Mutations in a minibinder against a Pseudomonas Hpt domain-containing protein

Target sequence: MLNGKERQTHLPQFLMEAEALQAKMRECCLHLALIRNDKDAIDCLLGALHKLGGRADVLGVRCMASFSRHIHDVLTHAPTPLNLHDGALHALQNCLTLLAWQLELIDPHTGQLGLDDSEQAELIAALAAQTELSTSLLAESKTFTLITFPGPCA

Starting binder sequence: SEEEEKKPLRLRLLFKIAYVLFGDKSVKELHKFVEENADEVIDEAIKGTENKKLKESLEKLKDFDKLSEEEEKEVAKNLSEDGLKDLKKANQ

Folding the sequences together gives this model.
């Protein structure tokens, strides 16, 4: 069987699963707004991002795979312990809002999204800055997060 | 809640319509434009098709909150991705 036909068969199921994963991520963020840095909520959020990224990658839904992976990478490479203070949580919520909006626009027959990814890059950079900034306020010695991610276009 | 689902459904339908009409805008700009200009989006969509069924569904979208549950389902079905195939970019 051709891989293209297998992808077309599984895309509707993926889009339903992706919507459920996105809703789960939102619930984790709402919980984190009430109980800052709750380990179970962070683990749930990271797990949902990893699963979304992996399923999107297998099916060639590149915008979701890339965005999910970048969000996950920023959070896992942030200085430890991760501190999702209000500014970082707001930046994360902005990422998830764009992710949800982009998911609604994915062509269910091709898995493609015809919009550029500059908005993703801007929000990832903001998230990275917030997770490094909170660490900088506490321990101003960490530099590796911003060095490894291109800055916003000027 | 049910209130949250109804409001996002109308907005999601409008957002998909705007994407078809104005696909050159960024996702953030489309979302803001739809929130501020819902009736203009619908009017442009009506101009962008000759399909009577699609036009009728677009007119009903203006007063979506006043539709019965059955009417809401029919409008959402007609404005699905397959239904929007007859709606092309406005300025092509």
């Amino acid at each position: 069987m051709l891989n293209g036909k297998e992808r077309q068969t599984h895309l509707p199921q993926f889009l339903m699963e992706a919507e459920a994963l996105q809703a789960k991520m939102r619930e984790c963020c709402l919980h984190l707004a009430l109980i800052r840095n709750d380990k179970d909520a962070i683990d749930c959020l990271l797990g949902a991002l990893h699963k979304l990224g992996g399923r999107a990658d297998v099916l060639g839904v590149r915008c979701m795979a890339s965005f999910s992976r970048h969000i996950h990478d920023v959070l896992t490479h942030a200085p430890t312990p991760l501190n999702l203070h209000d500014g970082a949580l707001h930046a994360l919520q902005n990422c998830l809002t764009l992710l949800a909006w982009q998911l609604e626009l994915i062509d269910p027959h091709t898995g493609q999204l015809g919009l550029d990814d500059s908005e993703q890059a801007e929000l990832i950079a903001a998230l990275a800055a917030q997770t490094e900034l909170s660490t900088s306020l506490l321990a101003e010695s960490k530099t590796f997060t911003l060095i490894t991610f291109p800055g916003p276009c000027a | 809640s049910e209130e949250e689902e109804k409001k996002p459904l109308r907005l999601r339908l409008l957002f998909k319509i705007a994407y078809v009409l104005f696909g050159d805008k960024s996702v953030k700009e489309l979302h803001k434009f739809v929130e501020e200009n819902a009736d203009e989006v619908i009017d442009e969509a009506i101009k962008g098709t000759e399909n009577k069924k699609l036009k009728e569904s677009l007119e009903k979208l203006k007063d979506f909150d006043k539709l019965s549950e059955e009417e809401e389902k029919e409008v959402a079905k007609n404005l699905s991705e397959d239904g929007l195939k007859d709606l092309k970019k406005a300025n092509q």

All structures and outcomes here were computed predictions, and none came from an experiment.

1. Phe15Tyr, in the binder's first helix, reduced predicted binding relative to the starting design. The mutation added a polar hydroxyl to an aromatic ring. Neither version could be placed reliably on the target, so no contacts explained the drop. The starting design remained the template, meaning the best design so far and the basis for the next mutant.

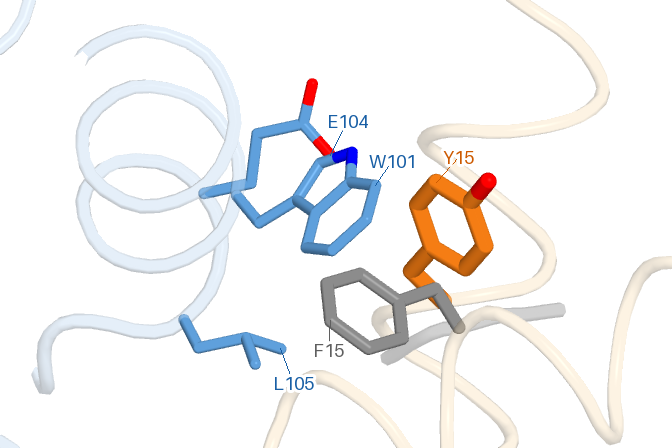
Phe15Tyr with target Trp101, Glu104 and Leu105, showing the old side chain in gray, the new one in orange and target residues in blue. Each close-up shows one of several predicted models, with close polar atoms joined by dashes; the discussion ignores those that don't recur across predictions.

2. Tyr19Phe, one turn further along the same helix, scored below the template. This mutation kept the ring and removed its hydroxyl. That suggested a use for the hydroxyl, but with the pose still uncertain, no partner could be assigned to it. Tyr19 was retained.

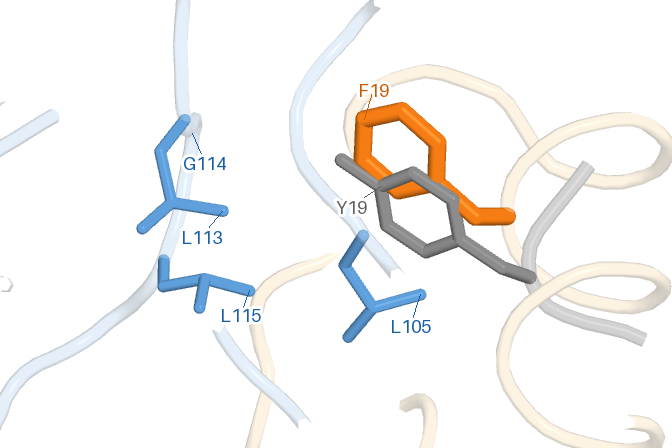
Tyr19Phe with target Leu105, Leu113, Gly114 and Leu115.

3. With Glu81Ile, in the fifth helix, computed binding went up. The binder now took a well-defined position, in which Ile81 rested against target Leu105 and Pro108. A branched hydrocarbon probably suited these nonpolar side chains better than a carboxylate did, especially with the target's acidic Glu104 and Asp107 nearby. This mutant became the template.

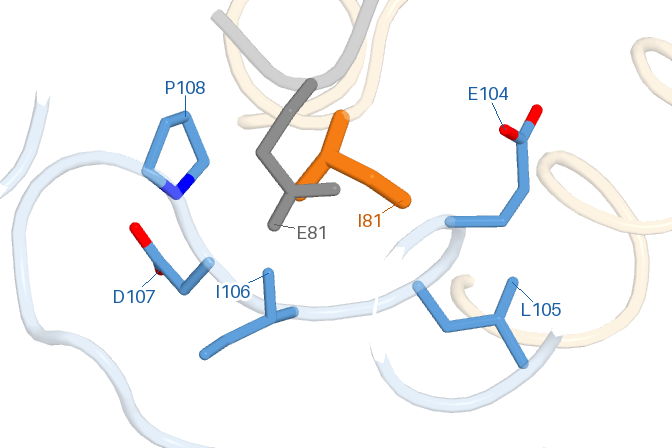
Glu81Ile with target residues Glu104 through Pro108, the old binder laid onto the new pose.

4. Val27Gln and His31Ile, made together in the second helix, greatly reduced predicted binding. In the template, Val27 sat against target Leu98, Trp101 and Leu115, and its backbone hydrogen-bonded to target Glu119, while His31 touched target Ile147. The mutant had no dependable pose. Putting a longer, polar glutamine into a hydrophobic patch was a plausible cause, but the effects of the two mutations could not be separated. Neither was kept.

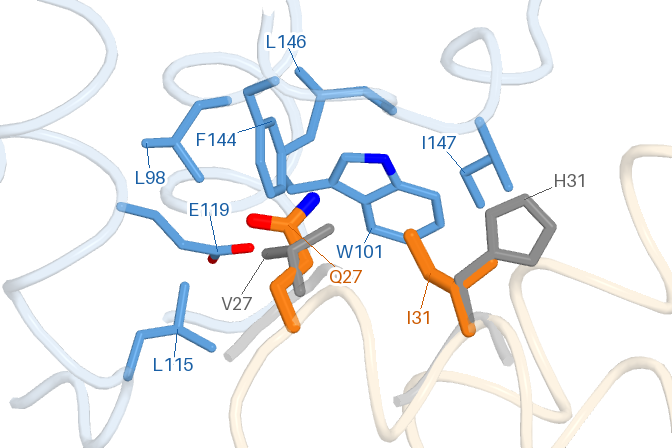
Val27Gln and His31Ile laid onto the template's pose, with target Leu98, Trp101, Leu115, Glu119 and Ile147.

5. His31Pro scored far below the template. Histidine had leaned on target Ile147, whereas the proline mutant could not be positioned with confidence. Proline lacks the backbone NH used in helical hydrogen bonding, so it may have distorted the second helix and disturbed the contacts of binder Val27, one turn away. The mutation was dropped.

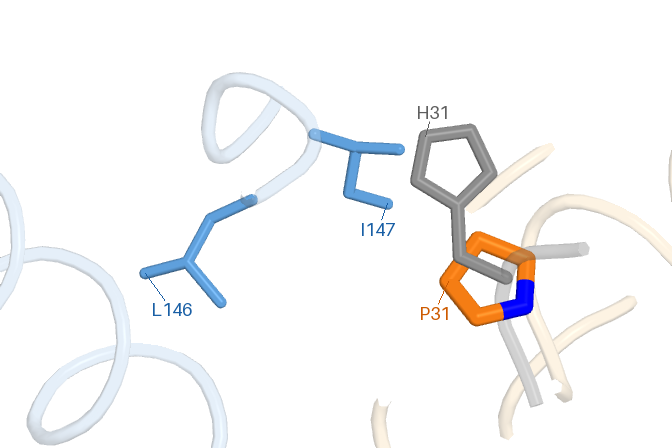
His31Pro laid onto the template's pose, with target Leu146 and Ile147.

6. Pro8Glu, in the first helix, sent computed binding sharply down. The binder's proline had lain against target Pro150, and with glutamate in its place the binding mode became uncertain. A flexible, charged side chain was probably a poor substitute for a compact nonpolar ring at this contact. Pro8 stayed.

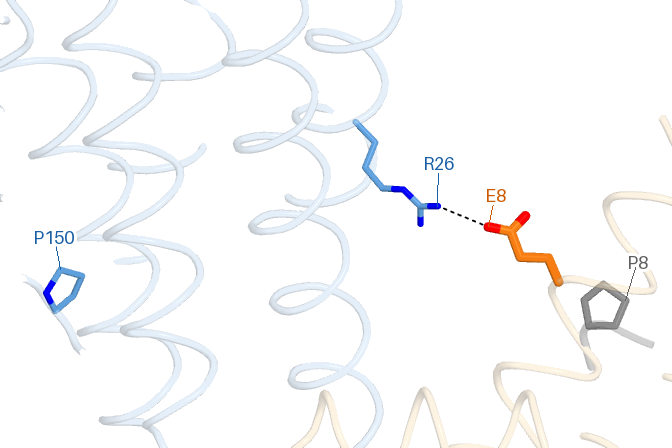
Pro8Glu with target Arg26 and Pro150.

7. For the second-helix pair Val27Ile and Lys28Glu, predicted binding was much reduced. Val27 had fitted against target Leu98, Trp101 and Leu115, Lys28 had touched target Phe144, and both backbones had hydrogen-bonded to target Glu119. No reliable pose remained. Isoleucine may have crowded the patch, or the new glutamate may have been repelled by target Glu119 and Glu122. The pair did not distinguish these explanations and was set aside.

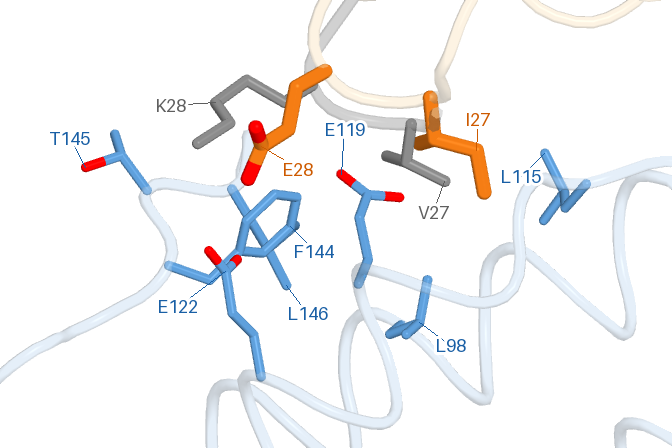
Val27Ile and Lys28Glu laid onto the template's pose, with target Leu98, Leu115, Glu119, Glu122 and Phe144.

8. Asp24Lys, in the loop between the first two helices, greatly improved predicted binding. Asp24 had shared a backbone-to-backbone hydrogen bond with target Gly114, whereas Lys24 only grazed target Leu115. The gains appeared elsewhere: binder Arg12 settled against target Trp101, and binder Lys28 and Lys85 formed salt bridges with target Glu122 and Asp107, respectively. Reversing the charge may have relieved repulsion from this acidic surface and let the binder sit more closely. The mutant became the template, carrying both Lys24 and Ile81.

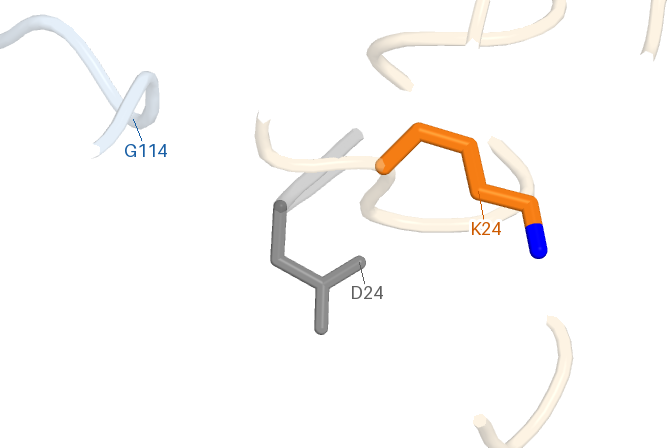
Asp24Lys with target Gly114.

9. With Tyr19Ile, computed binding went down steeply. In the template, this first-helix tyrosine lay across target Leu105, Gly114 and Leu115 and hydrogen-bonded to the Gly114 backbone. The isoleucine mutant had no well-defined pose. Its shorter side chain offered neither the ring's reach nor the hydroxyl. Together with the earlier loss for phenylalanine, this suggested that the hydrogen bond mattered as well as the packing. Tyr19 was again retained.

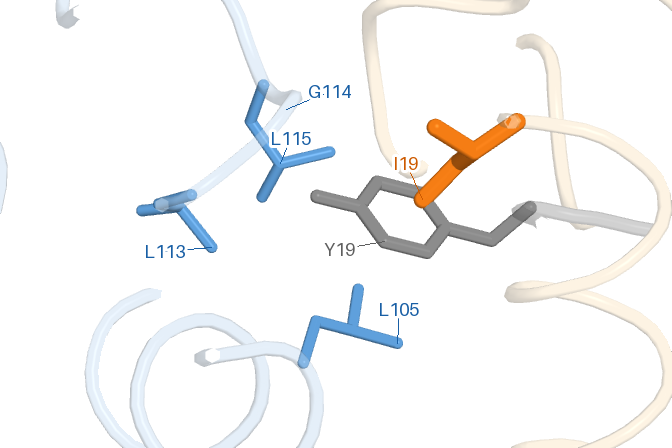
Tyr19Ile with target Leu105, Leu113, Gly114 and Leu115.

10. Glu5Arg, early in the first helix, left predicted binding essentially unchanged. Glutamate had only brushed target Pro150, and arginine found no consistent partner. This charge reversal was probably too peripheral to matter, and it was not carried forward.

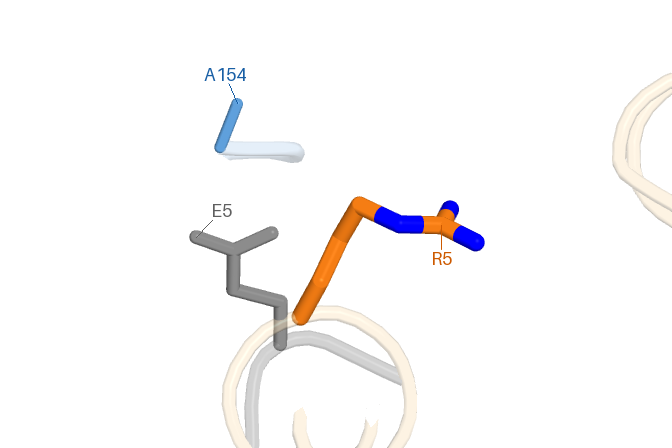
Glu5Arg with target Ala154, the old binder laid onto the new pose.

11. Leu11Glu, also in the first helix, scored about level with the template. Neither side chain made lasting contact with the target, which likely explained why exchanging a hydrophobic residue for an acidic one had so little effect. The template kept Leu11.

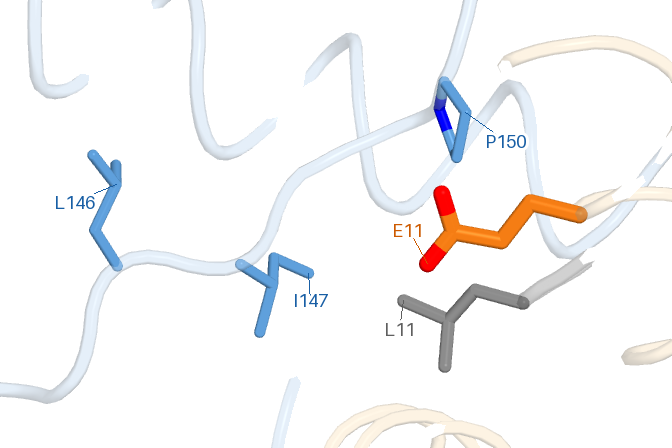
Leu11Glu with target Leu146, Ile147 and Pro150.

12. Pro8Lys reduced predicted binding. The proline's contact with target Pro150 disappeared, lysine made no stable replacement, and the binder shifted. Binder Arg12 lost its packing against target Trp101 and picked up target Pro152, while binder Lys24 and Val27 reached target Asp116 and Phe149, respectively. These new contacts evidently did not compensate. Since side chains of both charges had now fared worse here, loss of the proline ring was a likelier cause than the sign of the charge. Pro8 was kept.

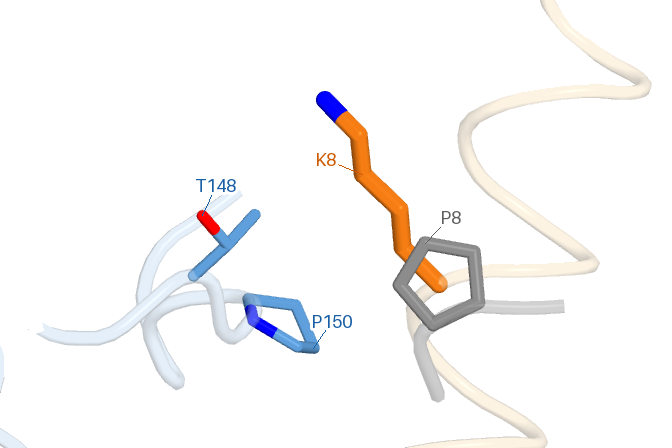
Pro8Lys with target Thr148 and Pro150.

13. Leu30Ala and His31Tyr, combined in the second helix, scored above the template. Leu30 had made only glancing contact with target Leu105, and His31 no longer had a steady partner in this template. In the mutant, Ala30 had no regular contact, but Tyr31 lay against target Phe149 and Pro150. The pose moved, adding contacts from binder Arg12, Val27 and Asp82 to target Pro152, Phe149 and Pro108, respectively. The larger aromatic ring plausibly suited the phenylalanine and proline surface, and the smaller alanine may have allowed the movement. Neither mutation was tested alone, so the gain belonged to the pair, and both entered the template.

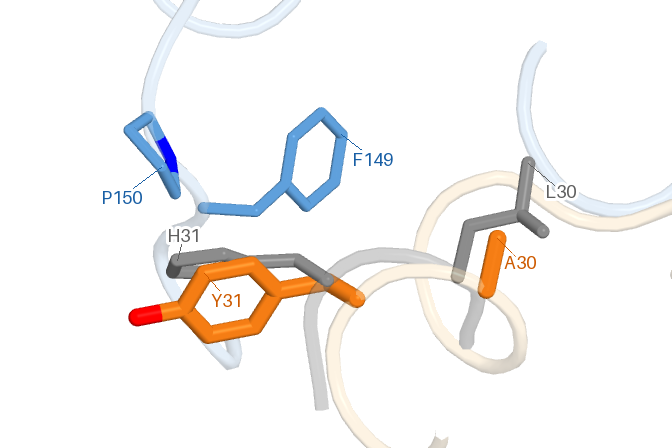
Leu30Ala and His31Tyr with target Phe149 and Pro150, the old binder laid onto the new pose.

14. Lys25Trp in the loop, together with Ile81Arg in the fifth helix, brought computed binding far down. Lys25 had formed a backbone-to-backbone hydrogen bond with target Asp116, whereas Trp25 merely skimmed target Gly114, Leu115 and Asp116. Ile81 had rested on target Leu105, Asp107 and Pro108. Arg81 instead touched target Glu104 and Pro108, formed a salt bridge with target Glu19 and hydrogen-bonded to the backbone of target Leu103. Other packing was rearranged: binder Tyr31 gained target Trp101, for example, but binder Val27 lost target Leu98 and binder Asp82 lost target Pro108. Despite arginine's new polar contacts, a disturbed loop or the loss of isoleucine's nonpolar fit may have dominated. The cost could not be assigned to either mutation, and both were dropped.

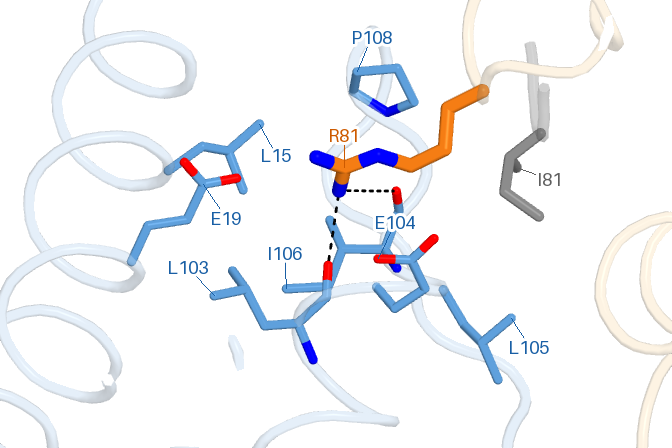
Ile81Arg with target Glu19, Leu103, Glu104, Leu105 and Pro108.

15. Lys16Ile, in the first helix, scored far below the template. Lysine had both packed against target Glu104 and formed a salt bridge with it, and isoleucine preserved only the packing. Binder Asp82 also lost contact with target Pro108, while binder Lys28 gained target Phe149. The charge pairing therefore seemed to be the important part of this position's contribution. Lys16 was retained.

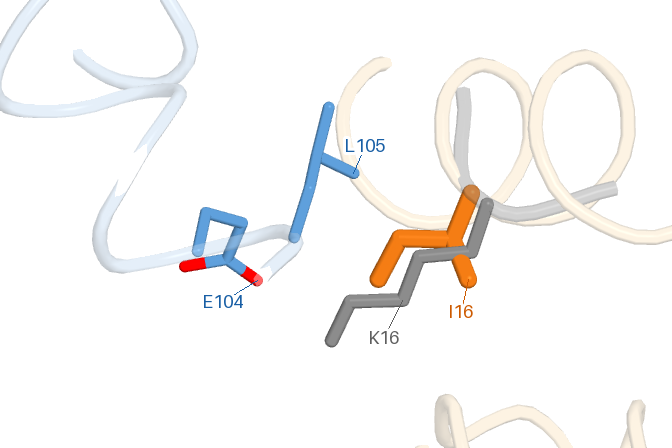
Lys16Ile with target Glu104 and Leu105.

The best design overall was mutant 13, which carried Asp24Lys, Leu30Ala, His31Tyr and Glu81Ile. It scored far above the starting design, and its interface was predicted with confidence.

Final binder sequence: SEEEEKKPLRLRLLFKIAYVLFGKKSVKEAYKFVEENADEVIDEAIKGTENKKLKESLEKLKDFDKLSEEEEKEVAKNLSIDGLKDLKKANQ

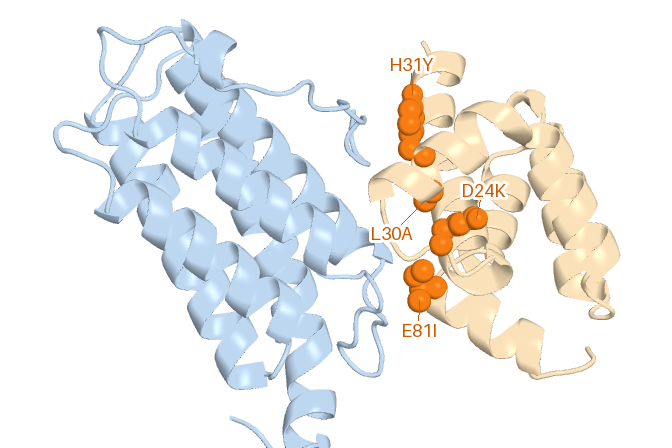
The whole final complex, with the target in pale blue, the binder in pale orange and the side chains that differ from the start as orange spheres.

The predictions favored a binder that covered the target's nonpolar patches with well-fitted side chains. These were valine at position 27 against target Leu98, Trp101 and Phe149, isoleucine at 81 against target Leu105 and Pro108, and phenylalanine at 15 against target Trp101. Position 19 did best with tyrosine, which supplied both a ring and a hydrogen bond to the target's Gly114 backbone. Proline was preferred at 8, and tyrosine at 31, tested only alongside alanine at 30, covered target Phe149 and Pro150.

Around those patches, the predictions favored positive charge facing the target's acidic residues. Binder Arg12 and Lys16 paired with target Glu104, binder Lys28 with target Glu122, and binder Lys85 with target Asp107. Lysine at 24 did much better than aspartate despite little direct contact. Hydrogen bonds also joined the binder's backbone at 25 to target Asp116, its backbone at 27 and 28 to target Glu119, and its Asp82 to target His109.

The predictions argued against a hydroxyl at binder position 15, removing the charge at 16, replacing the tyrosine at 19, a charged residue at 8 and proline at 31. They also disfavored the pairs Val27Gln with His31Ile, Val27Ile with Lys28Glu, and Lys25Trp with Ile81Arg. Changing the charge at positions 5 and 11, which scarcely met the target, brought no predicted benefit.